The target is an HPt domain-containing protein from unclassified Bacteroidota, and the binder is a 71-residue minibinder.

Target sequence: METETKHINLSYLSQISGGSKDFELEMMQMFIDQIPDAITNLGIAVDSKDWDRVRAISHKAKSSVGIFGMNEIKDNLFFIEKNAKELSNLDEIKTVFDKTKKLIDEAMEELKNQINS

Starting binder sequence: DDEDDRDEMIEFILDLARRIFKRRLARAKGDDDKRRKVVRSYYRILRRLAPFAGDGAKDRVLEAIREARRQ

Predicted starting complex, target first:
């Protein structure tokens, strides 16, 4: 069965769940419910140049997207986290955040499709 | 890097799994068979997480297992 997706990879979630589809669906739904607030708060922190808060939020978001194999999004969040911590490339953080928000929106649609299929 | 990221991902999964567990327990109120199934399902997931936990997350996984047993 080919359920390939552009931004997500569900193999890790399947390993942890032991094949329990009900648990996997609930994990996906909880992510969908929580990630918009996290991304909104990250955007506010970026816009207000609160780099300590940018570091903290991007660090936590990196862990949550990792569960769903969102490797490109994870790499972008790592870039944001690292540069906010080091106070380097600060003008690029907004650009990478804007790109990452779009990627997260697309990944969320992929998750919703998995839940509704 | 990798070990810190893994342990933090495990803790996030534990938080999500606990919320799912609590929600399912609430839906099973008054139904002992359903409640036992919910506890067993949660316990199995926690046991599957344990091999992936490094030293930083292992105590958290064990604590969650003990909490599940008290239910």

The structures here, and every effect on binding described, come from computation rather than the laboratory, and any of them may be mistaken.

The first variant is R23K, in helix 1 of the binder. It is predicted to be neutral, so the starting design remains the current lead. Arg23 only grazes the target's Met30, while Lys23 forms a salt bridge with the target's Glu26. Both side chains are positively charged, and the new salt bridge brings no predicted gain, perhaps because it lies at the edge of the contact area.

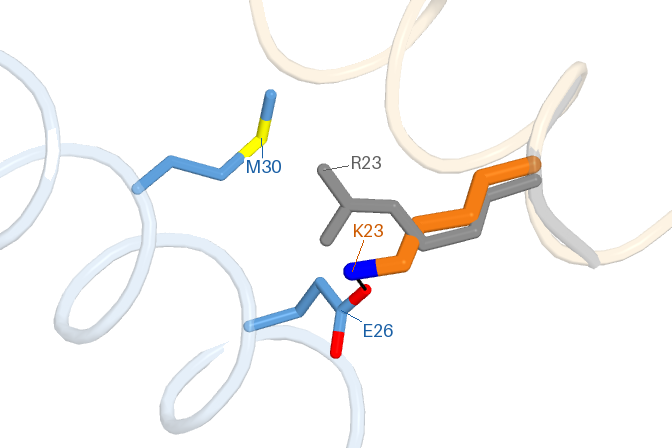
R23K on the binder, with the old side chain in gray, the new one in orange and the target's Glu26 and Met30 in blue. Each close-up shows one of several predicted models, with close polar atoms joined by dashes; only those that persist from model to model count as bonds in the text.

Next comes R19I, also in helix 1. The predicted effect is positive, and Ile19 is carried forward. Arg19 lies against the target's Met30 and hydrogen-bonds to its Gln34. Ile19 gives up that hydrogen bond but keeps the contact with Met30. A likely reason for the gain is that a nonpolar side chain suits methionine better than a charged one does.

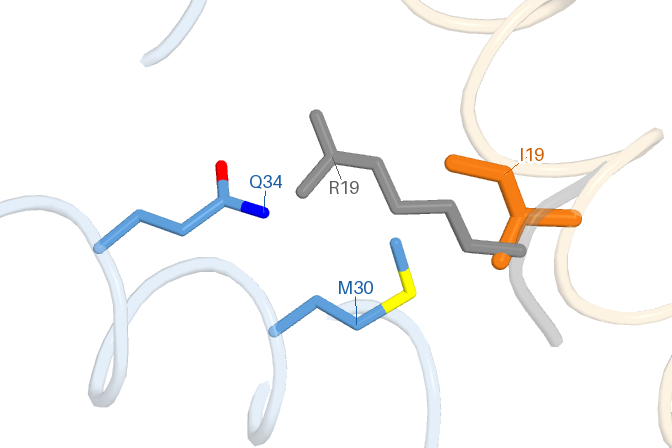
R19I on the binder, beside the target's Met30 and Gln34.

F12Y changes an aromatic residue in helix 1 by a single hydroxyl group. This variant scores above the current lead and replaces it. Phe12 sits against the target's Ser64 and Ile67, and Tyr12 holds both contacts while adding a hydrogen bond to Gln34. The ring still covers the nonpolar surface, and the added polar group probably helps by giving Gln34 a partner.

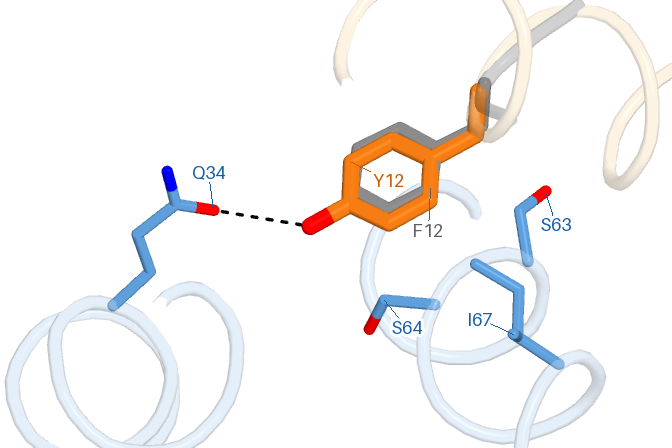
F12Y on the binder, facing the target's Gln34, Ser63, Ser64 and Ile67.

In I20H, a nonpolar residue in the middle of helix 1 becomes histidine. Predicted affinity falls sharply, and Ile20 stays. In the current lead it nestles among the target's Phe23, Glu26, Met27 and Met30. With His20, the modelling no longer settles on a trustworthy placement for the binder, so there are no new contacts to compare. The likely problem is a polar ring where the surroundings are mostly greasy.

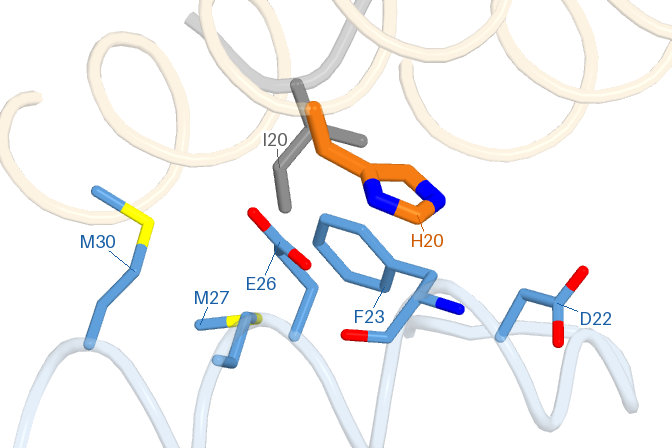
I20H on the binder, among the target's Asp22, Phe23, Glu26, Met27 and Met30.

One helical turn earlier, L16Q swaps a nonpolar side chain for a polar one. It is predicted to be neutral, and Leu16 is kept. Leu16 rests on the target's Met27 and Met30. Gln16 touches the same two methionines and also hydrogen-bonds to Gln34. The new bond may be offset by the loss of a nonpolar side chain beside the methionines.

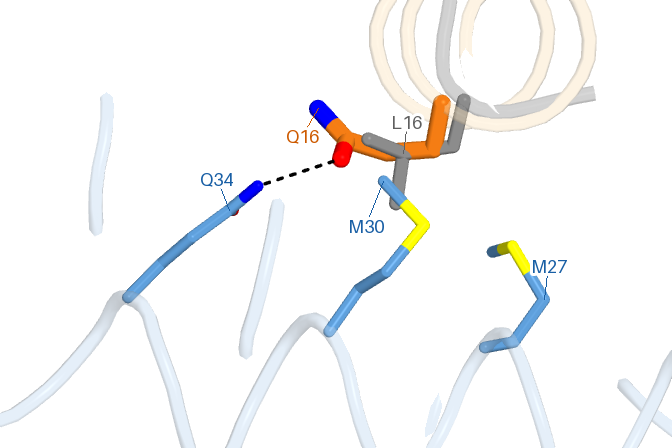
L16Q on the binder, next to the target's Met27, Met30 and Gln34.

I10L exchanges one nonpolar side chain for another of the same size near the start of helix 1. The variant scores below the current lead, so Ile10 remains. Ile10 makes only a glancing contact with the target's Tyr12, and Leu10 makes no lasting contact at all. So small a loss hardly accounts for the predicted drop, and the cause stays open.

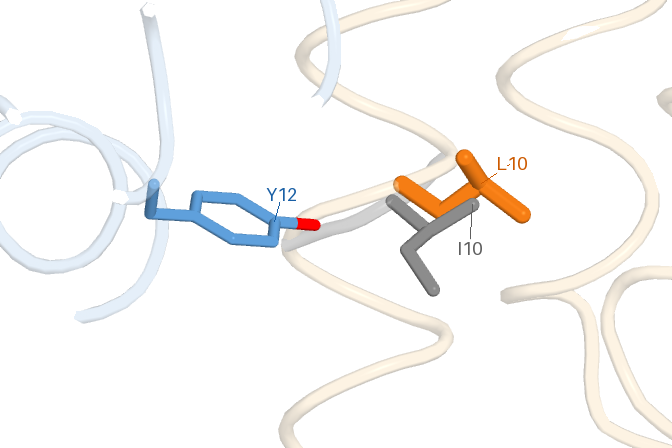
I10L on the binder, near the target's Tyr12.

The next variant makes two replacements at once: Y12W in helix 1 and R48H in helix 2. Together they are predicted to be strongly deleterious, and neither is kept. Trp12 still covers Ser64 and Ile67 and adds Met27 and Phe68 of the target, but the hydrogen bond to Gln34 is gone. His48 keeps Arg48's contact with Gly18 and loses the one with Ile16. Elsewhere, the binder's Asp5 gains a salt bridge with Lys74, and its Ile13 reaches Phe23. The extra contacts do not rescue the design, and the pair cannot show which replacement does the harm.

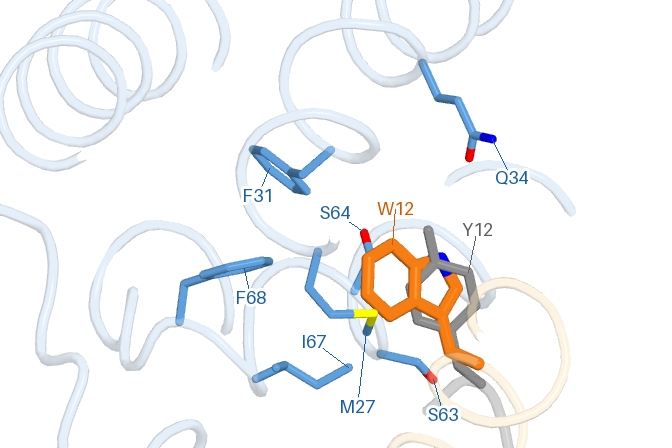
Y12W on the binder, with the target's Met27, Phe31, Gln34, Ser63, Ser64, Ile67 and Phe68.

R48Q tests position 48 in helix 2 by itself. Its predicted effect is negative, and Arg48 stays. Arginine and glutamine both lie against the target's Ile16 and Gly18, so the listed contacts do not explain the result. Glutamine is shorter and uncharged, and losing arginine's reach or charge may be what costs the design.

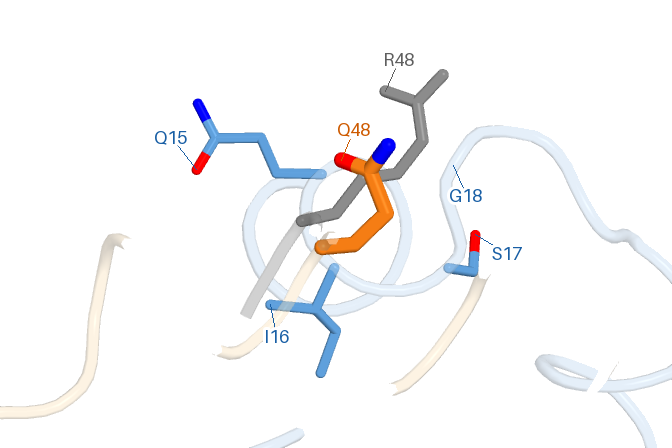
R48Q on the binder, at the target's Gln15, Ile16, Ser17 and Gly18.

L16H returns to position 16 with an aromatic, polar side chain. The predicted effect is positive, and His16 joins the current lead. Like Leu16, it sits on the target's Met27 and Met30, and it also hydrogen-bonds to Gln34. In exchange, Tyr12 gives up its own hydrogen bond to Gln34 and Ile13 its contact with Met27, while Met9 picks up Ser63. Histidine plausibly works here because its ring can lie on the methionines while its polar atoms satisfy Gln34.

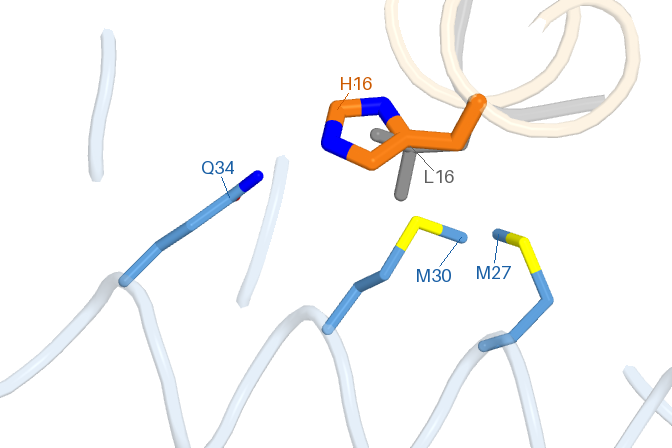
L16H on the binder, beside the target's Met27, Met30 and Gln34.

With His16 in place, Y12I removes the aromatic ring at position 12. It is predicted to be neutral, and Tyr12 is retained. Tyr12 now touches the target's Met27, Ser64 and Ile67 without a hydrogen bond. Ile12 keeps Ser64 and Ile67 and trades Met27 for Ser63. Both side chains can cover this largely nonpolar patch, which may be why they come out level.

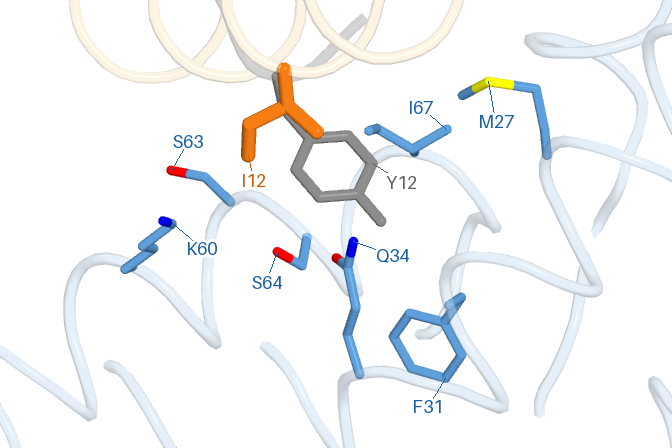
Y12I on the binder, with the target's Met27, Phe31, Gln34, Lys60, Ser63, Ser64 and Ile67.

H16Y puts a larger aromatic side chain at position 16. Predicted affinity falls steeply, and His16 stays. Tyr16 still lies against the target's Met27 and Met30, but it only touches Gln34, where His16 forms a hydrogen bond. Tyrosine's greater bulk may also fit poorly, though the contacts alone do not prove it.

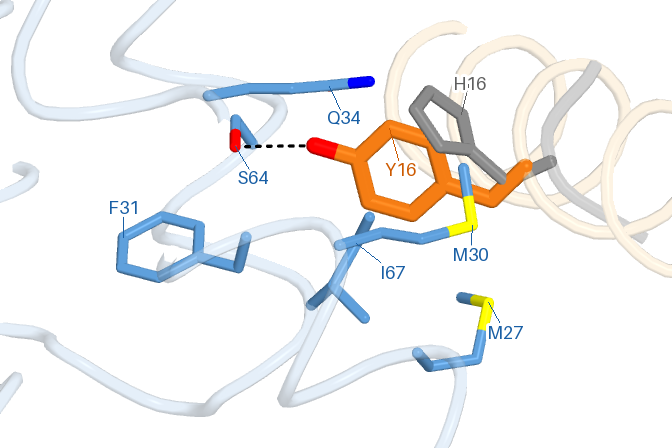
H16Y on the binder, near the target's Met27, Met30, Phe31, Gln34, Ser64 and Ile67.

Two neighbors near the start of helix 1 change together in the next variant: E8D and M9E. The pair is predicted to be beneficial, and both replacements are carried forward. Asp8 merely brushes the target's His59 and Ser63, where Glu8 had a fuller contact with His59. Glu9 keeps Met9's contacts with Ser63, Gly66 and Ile67, loses Tyr12 of the target and gains a salt bridge with Lys74. Asp5 also comes to rest on Lys74. Added negative charge beside a lysine is a sensible explanation, but the two replacements are not tested apart.

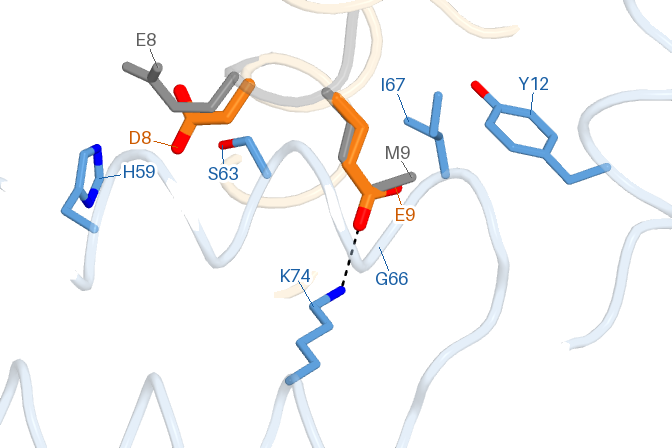
E8D and M9E on the binder, with the target's Tyr12, His59, Ser63, Gly66, Ile67 and Lys74.

R24M replaces a charged residue in helix 1 with a nonpolar one. The variant scores below the current lead, and Arg24 is kept. Arg24 forms a salt bridge with the target's Glu26, whereas Met24 lies against Asp22 instead. In helix 2, Arg48 also loses a hydrogen bond to the backbone of Ser17. The likeliest cause is the lost positive charge, since methionine offers nothing to the acidic residues nearby.

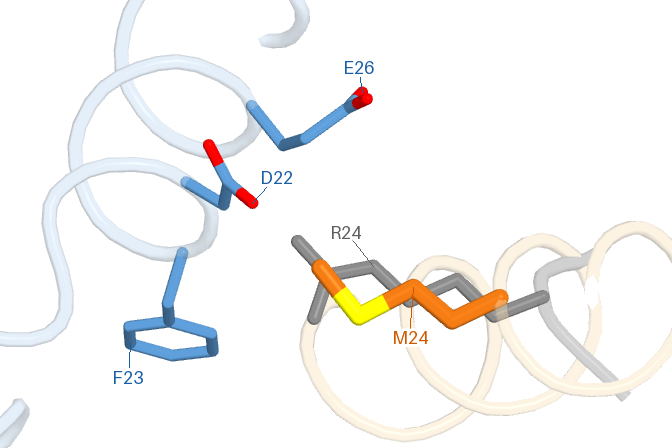
R24M on the binder, at the target's Asp22, Phe23 and Glu26.

D5E lengthens an acidic side chain near the start of helix 1 without changing its charge. Predicted affinity holds level, and Asp5 stays. Asp5 forms a salt bridge with the target's Lys62 and touches Lys74, and Glu5 forms salt bridges with both. Either acid supplies the negative charge that these lysines favor, which may be why the extra length makes no clear difference.

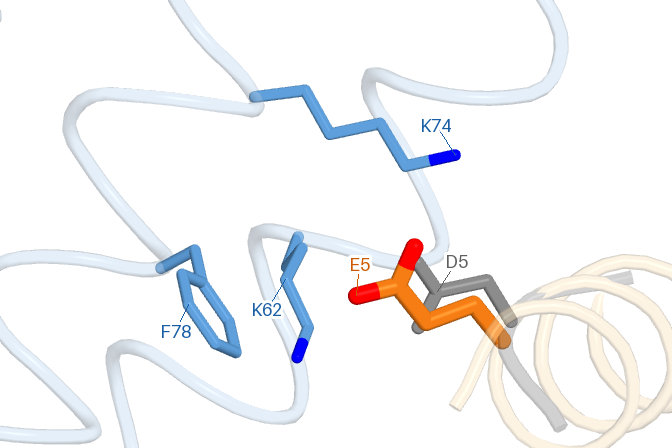
D5E on the binder, facing the target's Lys62, Lys74 and Phe78.

R23N goes back to position 23 and removes its charge. It too is predicted to be neutral, so Arg23 remains. The arginine's faint contact with the target's Met30 disappears, and Asn23 has no lasting contact of its own. With so little touching the target here, there is little to lose.

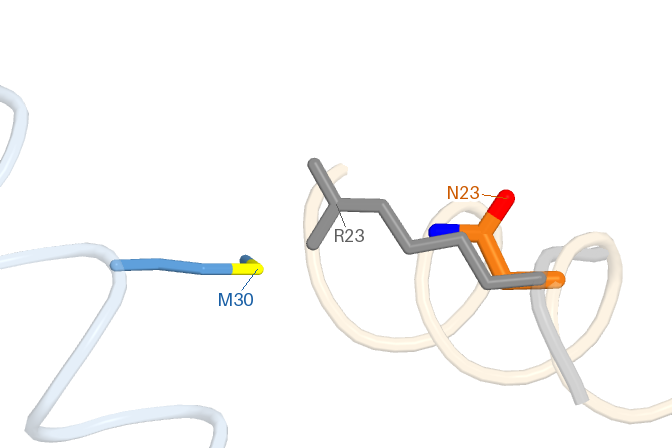
R23N on the binder, near the target's Met30.

R48S cuts the long side chain at position 48 down to a very small one. The predicted effect is negative, and Arg48 is kept again. Arg48 covers the target's Ile16, Ser17 and Gly18 and hydrogen-bonds to the backbone of Ser17, while Ser48 just skims this stretch and Gln15. Ile13 shifts from Tyr12 to Ile16 and Phe23, and Phe52 gains Gln15, yet these gains do not make up the difference. Serine is probably too short to replace what arginine does.

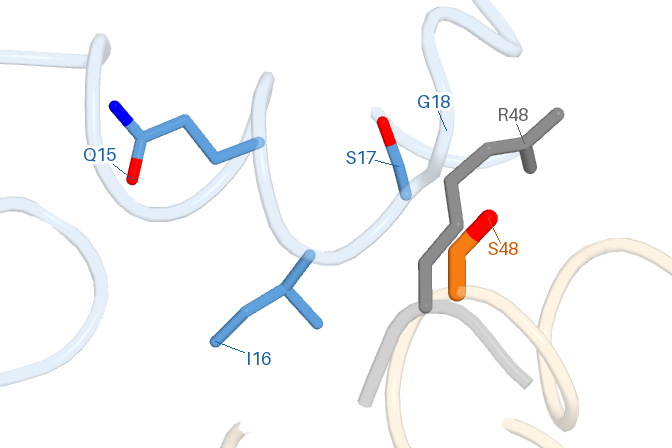
R48S on the binder, at the target's Gln15, Ile16, Ser17 and Gly18.

I45M and L49E are made together in helix 2. This variant scores below the current lead, and both original residues stay. Met45 moves from the target's Phe23 to Ile16, while Glu49 leaves Ile16 and hydrogen-bonds to Tyr12. Ile13 gains Ile16, but Arg48 loses Ile16 and Gly18, and Phe52 loses Tyr12. A charged residue replacing leucine beside an isoleucine is a plausible weakness, though the pair does not single it out.

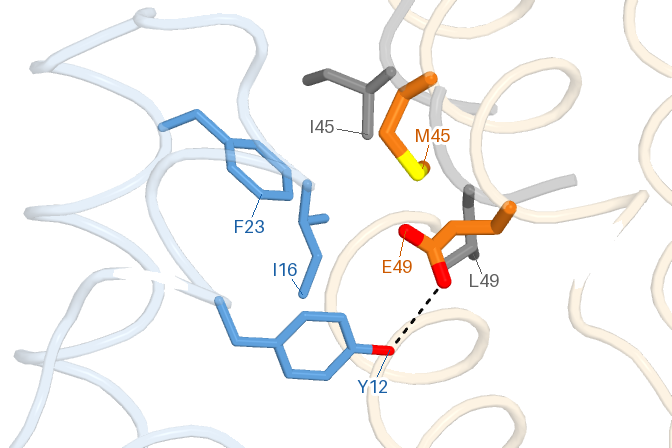
I45M and L49E on the binder, with the target's Tyr12, Ile16 and Phe23.

F52K places a long, positively charged side chain farther along helix 2. It is predicted to be neutral, and Phe52 is retained. Lys52 keeps both of phenylalanine's contacts, with the target's Tyr12 and Ile16, and adds a hydrogen bond to Gln15. Elsewhere, Asp1 reaches Phe78 and Ile13 reaches Ile16. The gain in polar contact may be balanced by the loss of the aromatic ring.

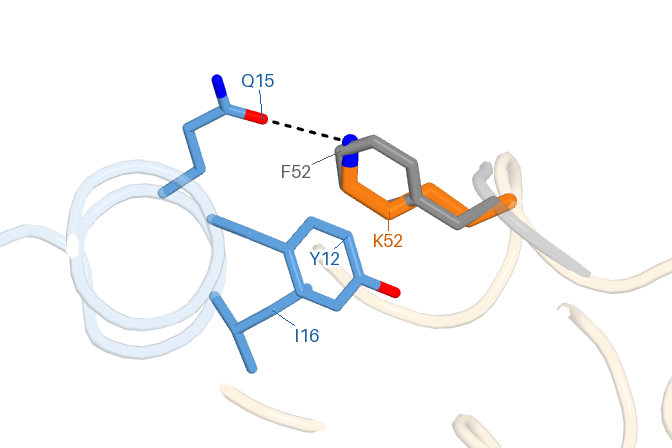
F52K on the binder, beside the target's Tyr12, Gln15 and Ile16.

S41F and F52R, both in helix 2, are introduced together. The predicted effect is positive, and both replacements enter the current lead. Ser41 has no lasting contact, while Phe41 lies against the target's Ser20 and Phe23. Arg52 keeps Tyr12 and Ile16 and hydrogen-bonds to Gln15. Ile13 gains Ile16, and Ile45 gains Ile16 and Ser17, although Arg48 loses its hydrogen bond to the backbone of Ser17. New aromatic contact at Phe23 is a reasonable explanation, but the contributions of the two replacements remain unseparated.

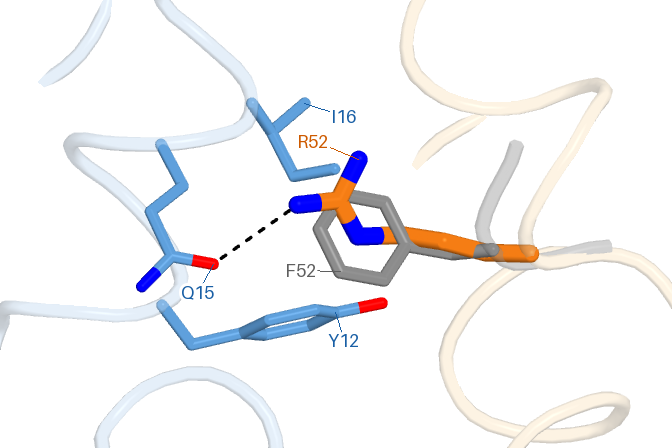
F52R on the binder, with the target's Tyr12, Gln15 and Ile16.

This variant is the best design overall, and its predicted affinity is far above that of the starting design. It carries E8D, M9E, F12Y, L16H, R19I, S41F and F52R.

Final binder sequence: DDEDDRDDEIEYILDHARIIFKRRLARAKGDDDKRRKVVRFYYRILRRLAPRAGDGAKDRVLEAIREARRQ

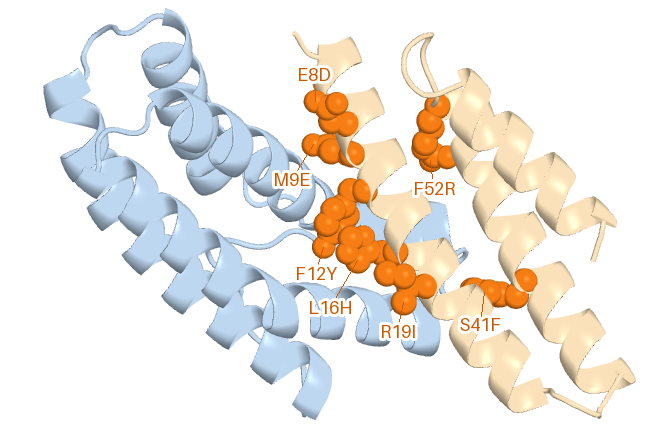
The whole final complex, with the target in pale blue, the binder in pale orange and the side chains that differ from the start as orange spheres.

Taken together, the predictions favor a binder whose helix 1 runs a nonpolar strip along the target, with charged residues placed to meet opposite charges. Ile20 is central to that strip, set among Phe23, Met27 and Met30, and a polar histidine there is strongly disfavored. At position 19, isoleucine against Met30 is preferred to arginine. Position 16 is choosier: histidine, which touches the methionines and hydrogen-bonds to Gln34, is favored over leucine, glutamine scores level with leucine, and tyrosine is much worse than histidine. Position 12 wants a side chain that covers Ser64 and Ile67. Tyrosine improves on phenylalanine in the early design, but isoleucine matches it once His16 is present.

Around Lys62 and Lys74, the predictions favor acidic side chains. Aspartate and glutamate do equally well at position 5, and Glu9 arrives in a beneficial pair. Arg24 opposite Glu26 is worth keeping, while position 23 tolerates arginine, lysine or asparagine.

In helix 2, Arg48 is best left alone: glutamine and serine each lower the prediction, and histidine appears only in a failing pair. Ile45 and Leu49 supply nonpolar contact with Phe23 and Ile16, and replacing both together is unfavorable. Phe41 and Arg52 are promising as a pair; lysine alone at position 52 is neutral, so how much each contributes is unsettled. The main things to avoid are polar groups in the Phe23 and methionine pocket, excess bulk at position 16, and the loss of arginine at positions 24 and 48.